The target is catechol 2,3-dioxygenase from Chitinophagaceae.

Target sequence: MVISHIALYVSDLKRSTAFYAGVLQLQPLEEPFKLGIHSWFSLGDRCQLHLIAGARQVPALHINHHLALRTDKFDNYLERLTENSIEYFTPDHQPNTVSVRPDGIRQVFFQDPDGYWLELNDEPLT

Starting binder sequence: DLRAALRNVVRVVRKVIRERGPANPRLKRAGERVVRAAQAFERAIDEDDAVYQRAHDRFYRLVDRWMSVYNQ

Backbone model:
């Protein structure tokens, strides 16, 4: 089996769409019927991110519950996080600090507009 | 804005029902349920969390059902 999609329940679809499309530059996908209650993005390899409107309250979130994304443009995305005033962390919450895994992979953690944790890392794409 | 999105759902689903419903009674029936659930969810926006969550869950379940019928 393979991942088809990941869904996130968001409180402000427009705000979250701007974050994933603008800050993370995920490729938008056309959602069926254009109902205005979903926003879809490609995550590569036919995997998708689905944002779902109507979250009233998002539970308290732990940094260890996160989506991890690989990129070959790690430093460019660090600059984008800073340019958008998005603080990033190590796994132990050291601010604006890059963590290095024992295998040499660089990683940072940050939050989307609802507080969902994301990891960005430079693990090779292939 | 969730209210605006729910009103857009009603508008879009009614259009599809009008266009495809005569030839597809299952699609029409499923779409009518989405319309009613969207209107109920809009009314629930100012209610307590239990009322809101029930309307939300029913609405999304019926949207998924309607899309499944459409794709058959």
């Amino acid at each position: 089996m393979v991942i088809s999609h990941i869904a996130l329940y968001v409180s402000d679809l427009k705000r979250s769409t701007a974050f994933y499309a603008g800050v993370l530059q995920l490729q938008p996908l056309e959602e069926p019927f254009k109902l205005g209650i979903h926003s879809w993005f490609s995550l590569g390899d036919r995997c998708q991110l689905h944002l779902i409107a109507g979250a009233r309250q998002v539970p308290a979130l732990h940094i260890n519950h996160h989506l991890a994304l690989r990129t070959d443009k790690f430093d460019n995305y660090l600059e984008r996080l800073t340019e958008n005033s998005i603080e990033y962390f190590t796994p132990d919450h050291q601010p604006n600090t890059v963590s290095v895994r024992p295998d040499g992979i660089r990683q940072v953690f940050f939050q989307d507009p609802d507080g969902y944790w994301l990891e960005l890392n430079d693990e090779p794409l292939t | 804005d969730l209210r605006a999105a729910l009103r857009n759902v009603v508008r879009v689903v009614r259009k599809v029902i009008r266009e495809r419903g005569p030839a597809n009674p299952r699609l029409k029936r499923a779409g009518e349920r989405v319309v009613r659930a969207a209107q109920a969810f809009e009314r629930a926006i100012d209610e307590d969390d239990a009322v809101y969550q029930r309307a939300h869950d029913r609405f999304y379940r019926l949207v998924d059902r309607w899309m499944s019928v459409y794709n058959q």

All structures and binding outcomes here are a computer model's predictions, not measurements.

## Design 1: position 9

What does Val9Gln, in the binder's first helix, do to binding?

Prediction: Affinity decreases sharply. Val9 packs against the target's Leu35 and Ile37, and with glutamine the model cannot place the binder with confidence. A polar amide probably suits this greasy patch poorly. The starting design remains the parent, the best so far on which each edit is made.

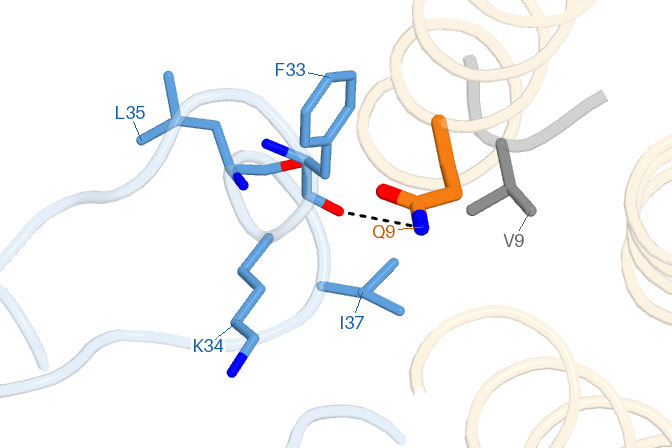
Val9Gln near the target's Phe33, Lys34, Leu35 and Ile37, with the old side chain gray, the new one orange and target residues blue. Throughout, dashed lines are the polar contacts of just the one model drawn; a bond that most other predictions lack is treated as absent in the text.

## Design 2: position 2

How does the binder respond to Leu2Asn, at the start of the same helix?

Prediction: The modelled interaction gets weaker. Leu2 only grazes the target's Gly54, and asparagine makes no lasting contact. Even this light hydrophobic touch may count, though so small a contact is an incomplete explanation. Leu2 stays.

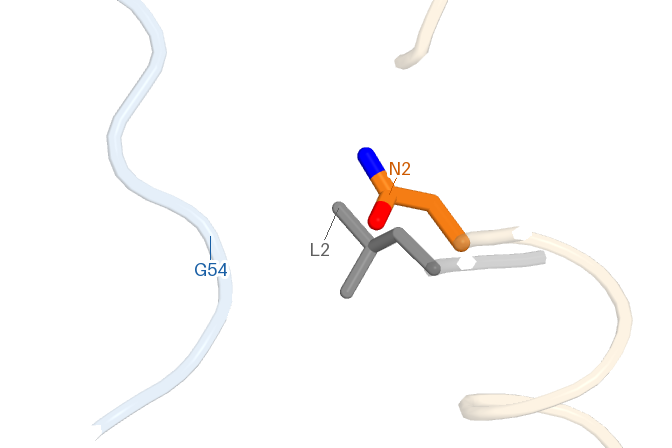
Leu2Asn beside the target's Gly54.

## Design 3: position 8

What happens with Asn8Val, also in the first helix?

Prediction: The edit is expected to hurt. Asn8 hydrogen-bonds to the backbone of the target's loop at Lys34 and Leu35. Valine has no polar side-chain group and merely brushes those residues. A new hydrogen bond from the binder's Asp49 to the target's Gln57 apparently cannot compensate, and Asn8 is retained.

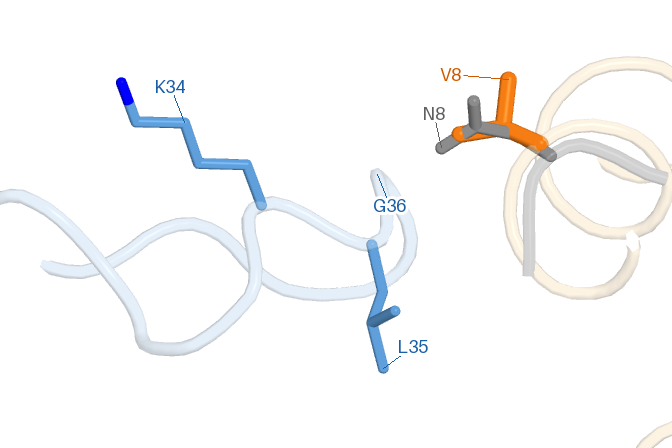
Asn8Val with the target's Lys34, Leu35 and Gly36.

## Design 4: position 56

In the binder's third helix, what is the effect of His56Phe?

Prediction: Affinity increases. His56 hydrogen-bonds to the target's Tyr9 and packs against it. Phenylalanine gives up the bond, keeps the packing and also reaches the target's Gly54, while the binder's Val9 loses contact with Leu35. Nonpolar surface seems worth more here than the hydrogen bond. This design becomes the parent.

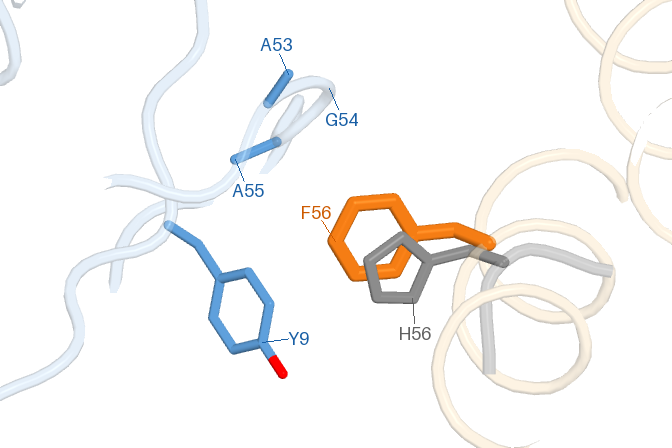
His56Phe among the target's Tyr9, Ala53, Gly54 and Ala55.

## Design 5: position 52

One helical turn earlier, how does Tyr52Met fare?

Prediction: It greatly impairs modelled binding. Tyr52 lies against the target's Arg56 and hydrogen-bonds to the backbone of Gly54. Methionine still touches Arg56 but has neither hydroxyl nor ring. A flexible chain may be a poor substitute for a flat aromatic face against arginine. The parent keeps Tyr52.

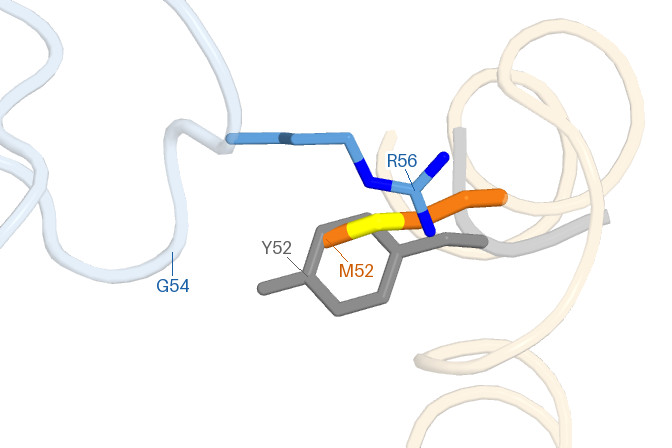
Tyr52Met next to the target's Gly54 and Arg56.

## Design 6: positions 12 and 66

What follows from pairing Val12Leu in the first helix with Trp66Leu in the third?

Prediction: The binder is far less likely to bind, by the model. Leu12 packs on the target's Leu35 as valine does, but Leu66 loses tryptophan's contact with Phe33. The binder's Asn8 also loses its hydrogen bond to Lys34. Either loss could matter, and this pair alone cannot separate them. Neither edit is kept.

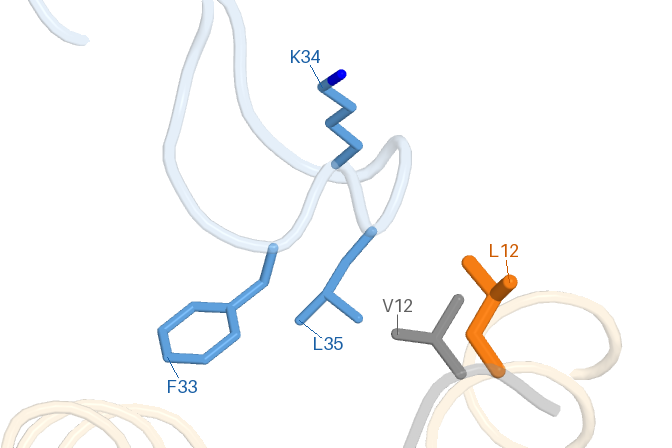
Val12Leu with the target's Phe33, Lys34 and Leu35.

## Design 7: position 5

Back in the first helix, what does Ala5Phe do?

Prediction: The modelled interaction gets much weaker. Ala5 sits lightly against the target's Leu35, Gly36 and Ile37. Phenylalanine packs on Gly36 and Ile37 and extends to the target's Leu13 and Ala53, so the contacts alone do not explain the drop. The ring may be too bulky for the helix to sit comfortably. Ala5 stays.

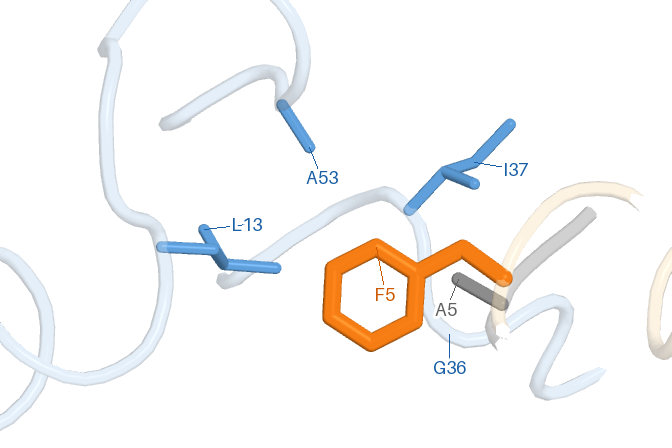
Ala5Phe among the target's Leu13, Gly36, Ile37 and Ala53.

## Design 8: position 52

What if the third helix carries Tyr52Gln?

Prediction: Affinity decreases. Like methionine, glutamine keeps contact with the target's Arg56 but misses the backbone bond to Gly54, despite its polar amide. Both replacements lack a ring, which suggests that simply reaching the arginine is not enough. The parent is unchanged.

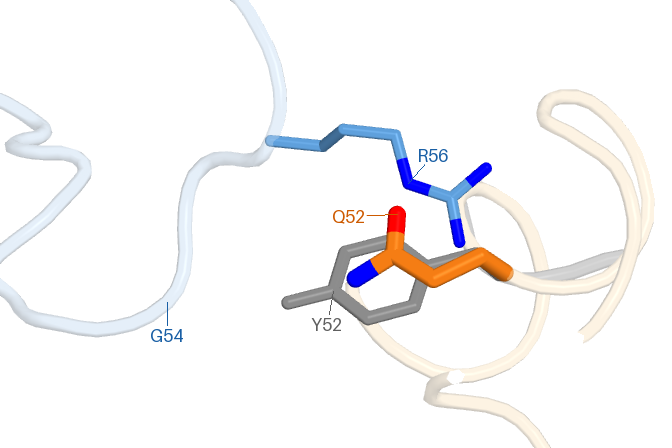
Tyr52Gln beside the target's Gly54 and Arg56.

## Design 9: positions 49 and 52

How do Asp49Val and Tyr52Leu act together in the third helix?

Prediction: The pair is expected to hurt severely. In the parent, Asp49 forms a salt bridge with the target's Arg56, while Tyr52 packs on that arginine and bonds to Gly54. With both replaced, the model finds no reliable binding arrangement. Removing charge and ring together plausibly undoes the hold on Arg56, though each edit's share is unknown. Both are discarded.

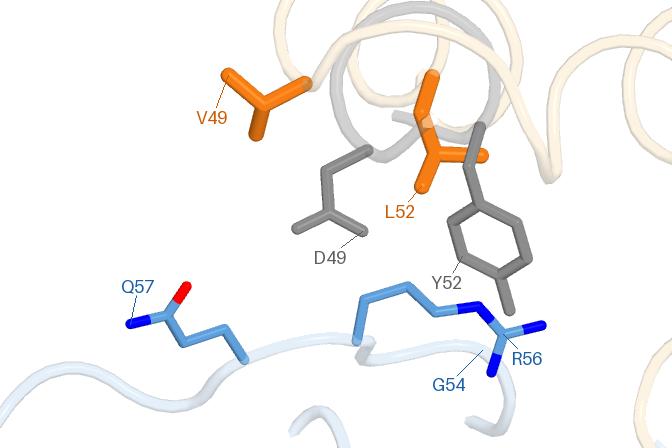
Asp49Val and Tyr52Leu with the target's Gly54, Arg56 and Gln57.

## Design 10: positions 56 and 63

What comes of Phe56Ile with Val63Ile, both in the third helix?

Prediction: Affinity is about the same. Ile56 packs on the target's Tyr9 and Gly54, as phenylalanine does. Position 63 goes from skimming the target's Leu35 to packing on Ile37. Position 56 may need only a sizeable hydrophobic group, although the two edits could be offsetting each other. The parent stands.

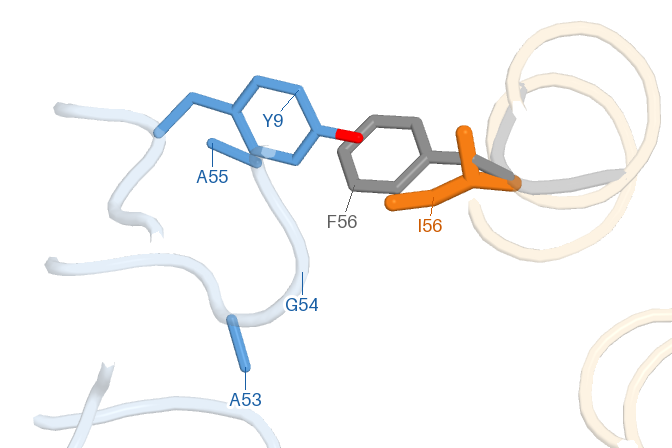
Phe56Ile among the target's Tyr9, Ala53, Gly54 and Ala55.

## Design 11: position 12

What does Val12Leu do on its own?

Prediction: It impairs modelled binding. Leucine preserves the packing on the target's Leu35, but the binder's Asn8 again loses its bond to the Lys34 backbone. The longer side chain may nudge that loop. The drop is smaller than in design 6, suggesting that Trp66Leu adds damage of its own there. Val12 is retained.

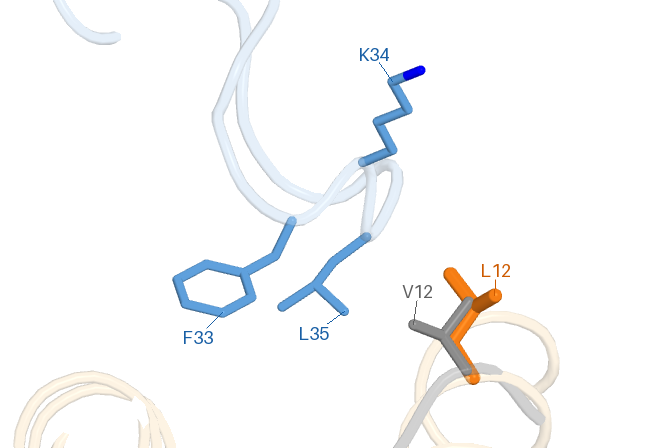
Val12Leu near the target's Phe33, Lys34 and Leu35.

## Design 12: positions 53 and 60

How does the binder fare with Gln53Leu and Tyr60Asp in its third helix?

Prediction: It is less likely to bind, by the model. Position 53 has no stable target contact with either residue. Tyr60 packs on the target's Ile37 and Ile52 and hydrogen-bonds to the Ala53 backbone, whereas aspartate touches and bonds to the target's Tyr9 instead.

Elsewhere, the binder's Val9 regains Leu35 and Val63 packs on Ile37, but Leu2 loses Gly54. Trading a large ring for a small charged group beside isoleucines is the likelier cause, though it is not tested alone. Neither edit carries forward.

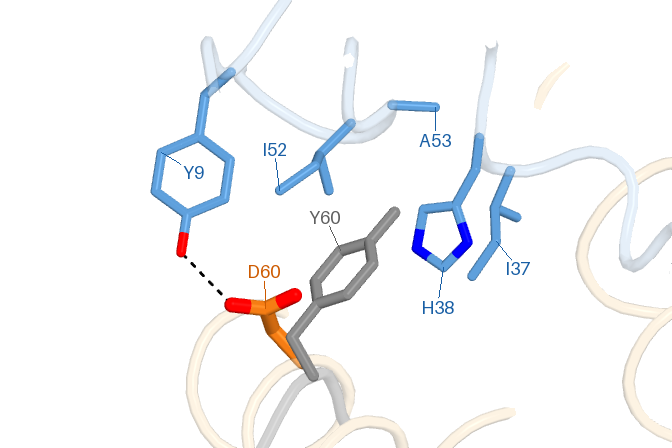
Tyr60Asp with the target's Tyr9, Ile37, His38, Ile52 and Ala53.

## Design 13: position 47

In the loop between the binder's second and third helices, what does Glu47Thr change?

Prediction: The modelled interaction is essentially unchanged. Residue 47 hydrogen-bonds to the target's Arg56 through its own backbone, which threonine does equally well. That probably explains why the glutamate's charge is dispensable. With nothing gained, Glu47 stays.

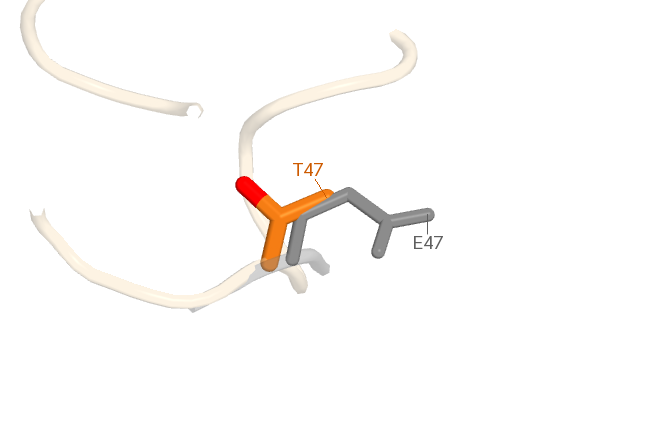
Glu47Thr, with no target residue near enough to be drawn.

## Design 14: positions 2 and 67

What is the result of Leu2Phe in the first helix together with Met67Phe in the third?

Prediction: The pair improves modelled binding. Leu2 packs on the target's Gly54 in the parent, and Phe2 adds Ala53. Met67 contacts only the target's Phe33, while Phe67 also reaches Pro32, Leu35 and His38. Both rings cover more of the target, a plausible source of the gain, but neither can be credited alone. This design is the new parent.

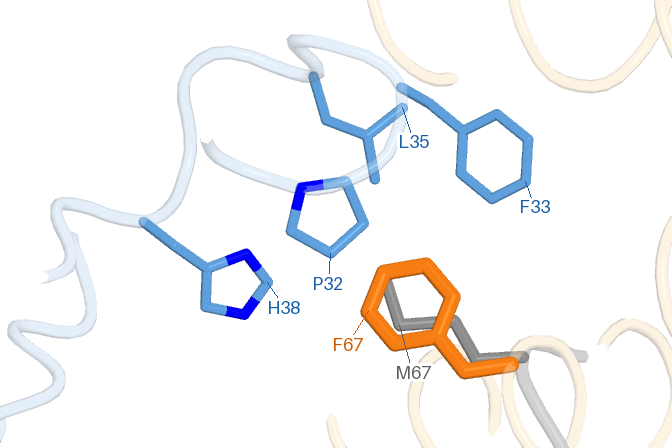
Met67Phe among the target's Pro32, Phe33, Leu35 and His38.

## Design 15: position 52

What happens with Tyr52Phe, which removes just a hydroxyl?

Prediction: Affinity holds roughly level. Phenylalanine loses the bond to the target's Gly54 but still packs on Arg56. Elsewhere, the binder's Phe56 gains contact with Ala55, and Asn8 loses its bond to Lys34. Compared with methionine and glutamine in the earlier parent, this points to the ring as the important feature, perhaps through cation–π attraction to the arginine. The parent keeps its tyrosine.

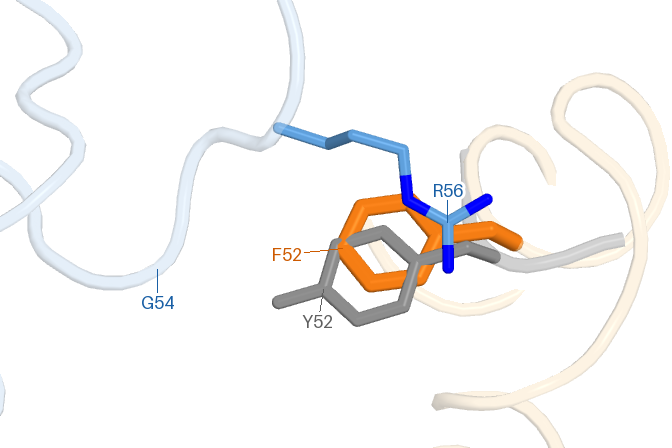
Tyr52Phe beside the target's Gly54 and Arg56.

## Design 16: position 41

What does Phe41Gln, in the binder's second helix, do?

Prediction: The modelled interaction gets stronger. Neither residue makes steady contact with the target, and the only addition is the binder's Phe56 packing on Ala55. That contact also appears in design 15 without a net benefit, so it does not readily explain the result. An indirect effect on how the helices sit is possible. The edit is kept.

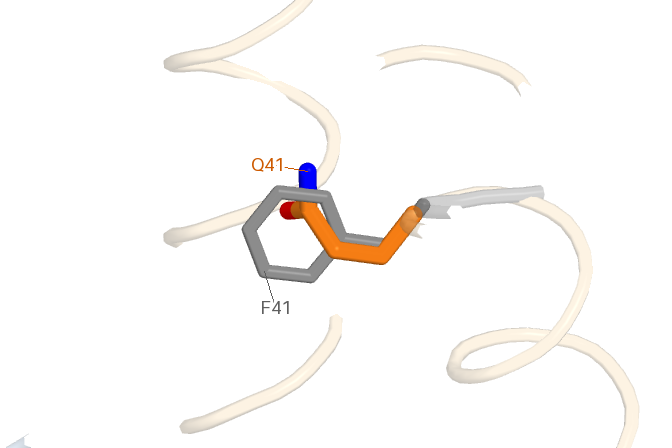
Phe41Gln, with no target residue close enough to appear.

## What this target wants

Design 16 is the best overall, carrying Leu2Phe, Phe41Gln, His56Phe and Met67Phe. Its predicted binding is far better than that of the starting design, and the model is confident in its interface.

Final binder sequence: DFRAALRNVVRVVRKVIRERGPANPRLKRAGERVVRAAQAQERAIDEDDAVYQRAFDRFYRLVDRWFSVYNQ

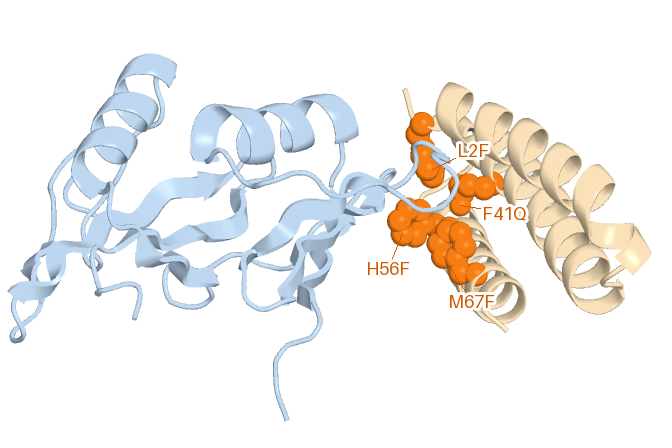
The final complex, with the target pale blue, the binder pale orange and the side chains that differ from the start as orange spheres.

Along the target's loop from Pro32 to Ile37, the predictions favor hydrophobic cover. The binder's Trp66, Phe67, Tyr70 and Val16 gather at Phe33, Val12 meets Leu35, and Val9, Phe59, Tyr60 and Val63 meet Ile37. In the first helix, the favored fit is compact, with alanine at 5, valine at 9 and 12, and Asn8 bonding to the loop's backbone.

Around the target's Tyr9 and Gly54, the model prefers a hydrophobic residue at binder position 56 and a nonpolar one at 2. At the target's Arg56, it favors an aromatic ring at 52, accompanied by Asp49's salt bridge and backbone bonds from residues 45 and 47. Away from the interface, glutamine does better than phenylalanine at 41, for unclear reasons.

The predictions argue against extra bulk at 5 or 12, polar amides at 2 or 9, valine at 8, and a nonaromatic residue at 52. Giving up the rings at 60 and 66 or the charge at 49 also looks costly, although that evidence comes only from paired edits.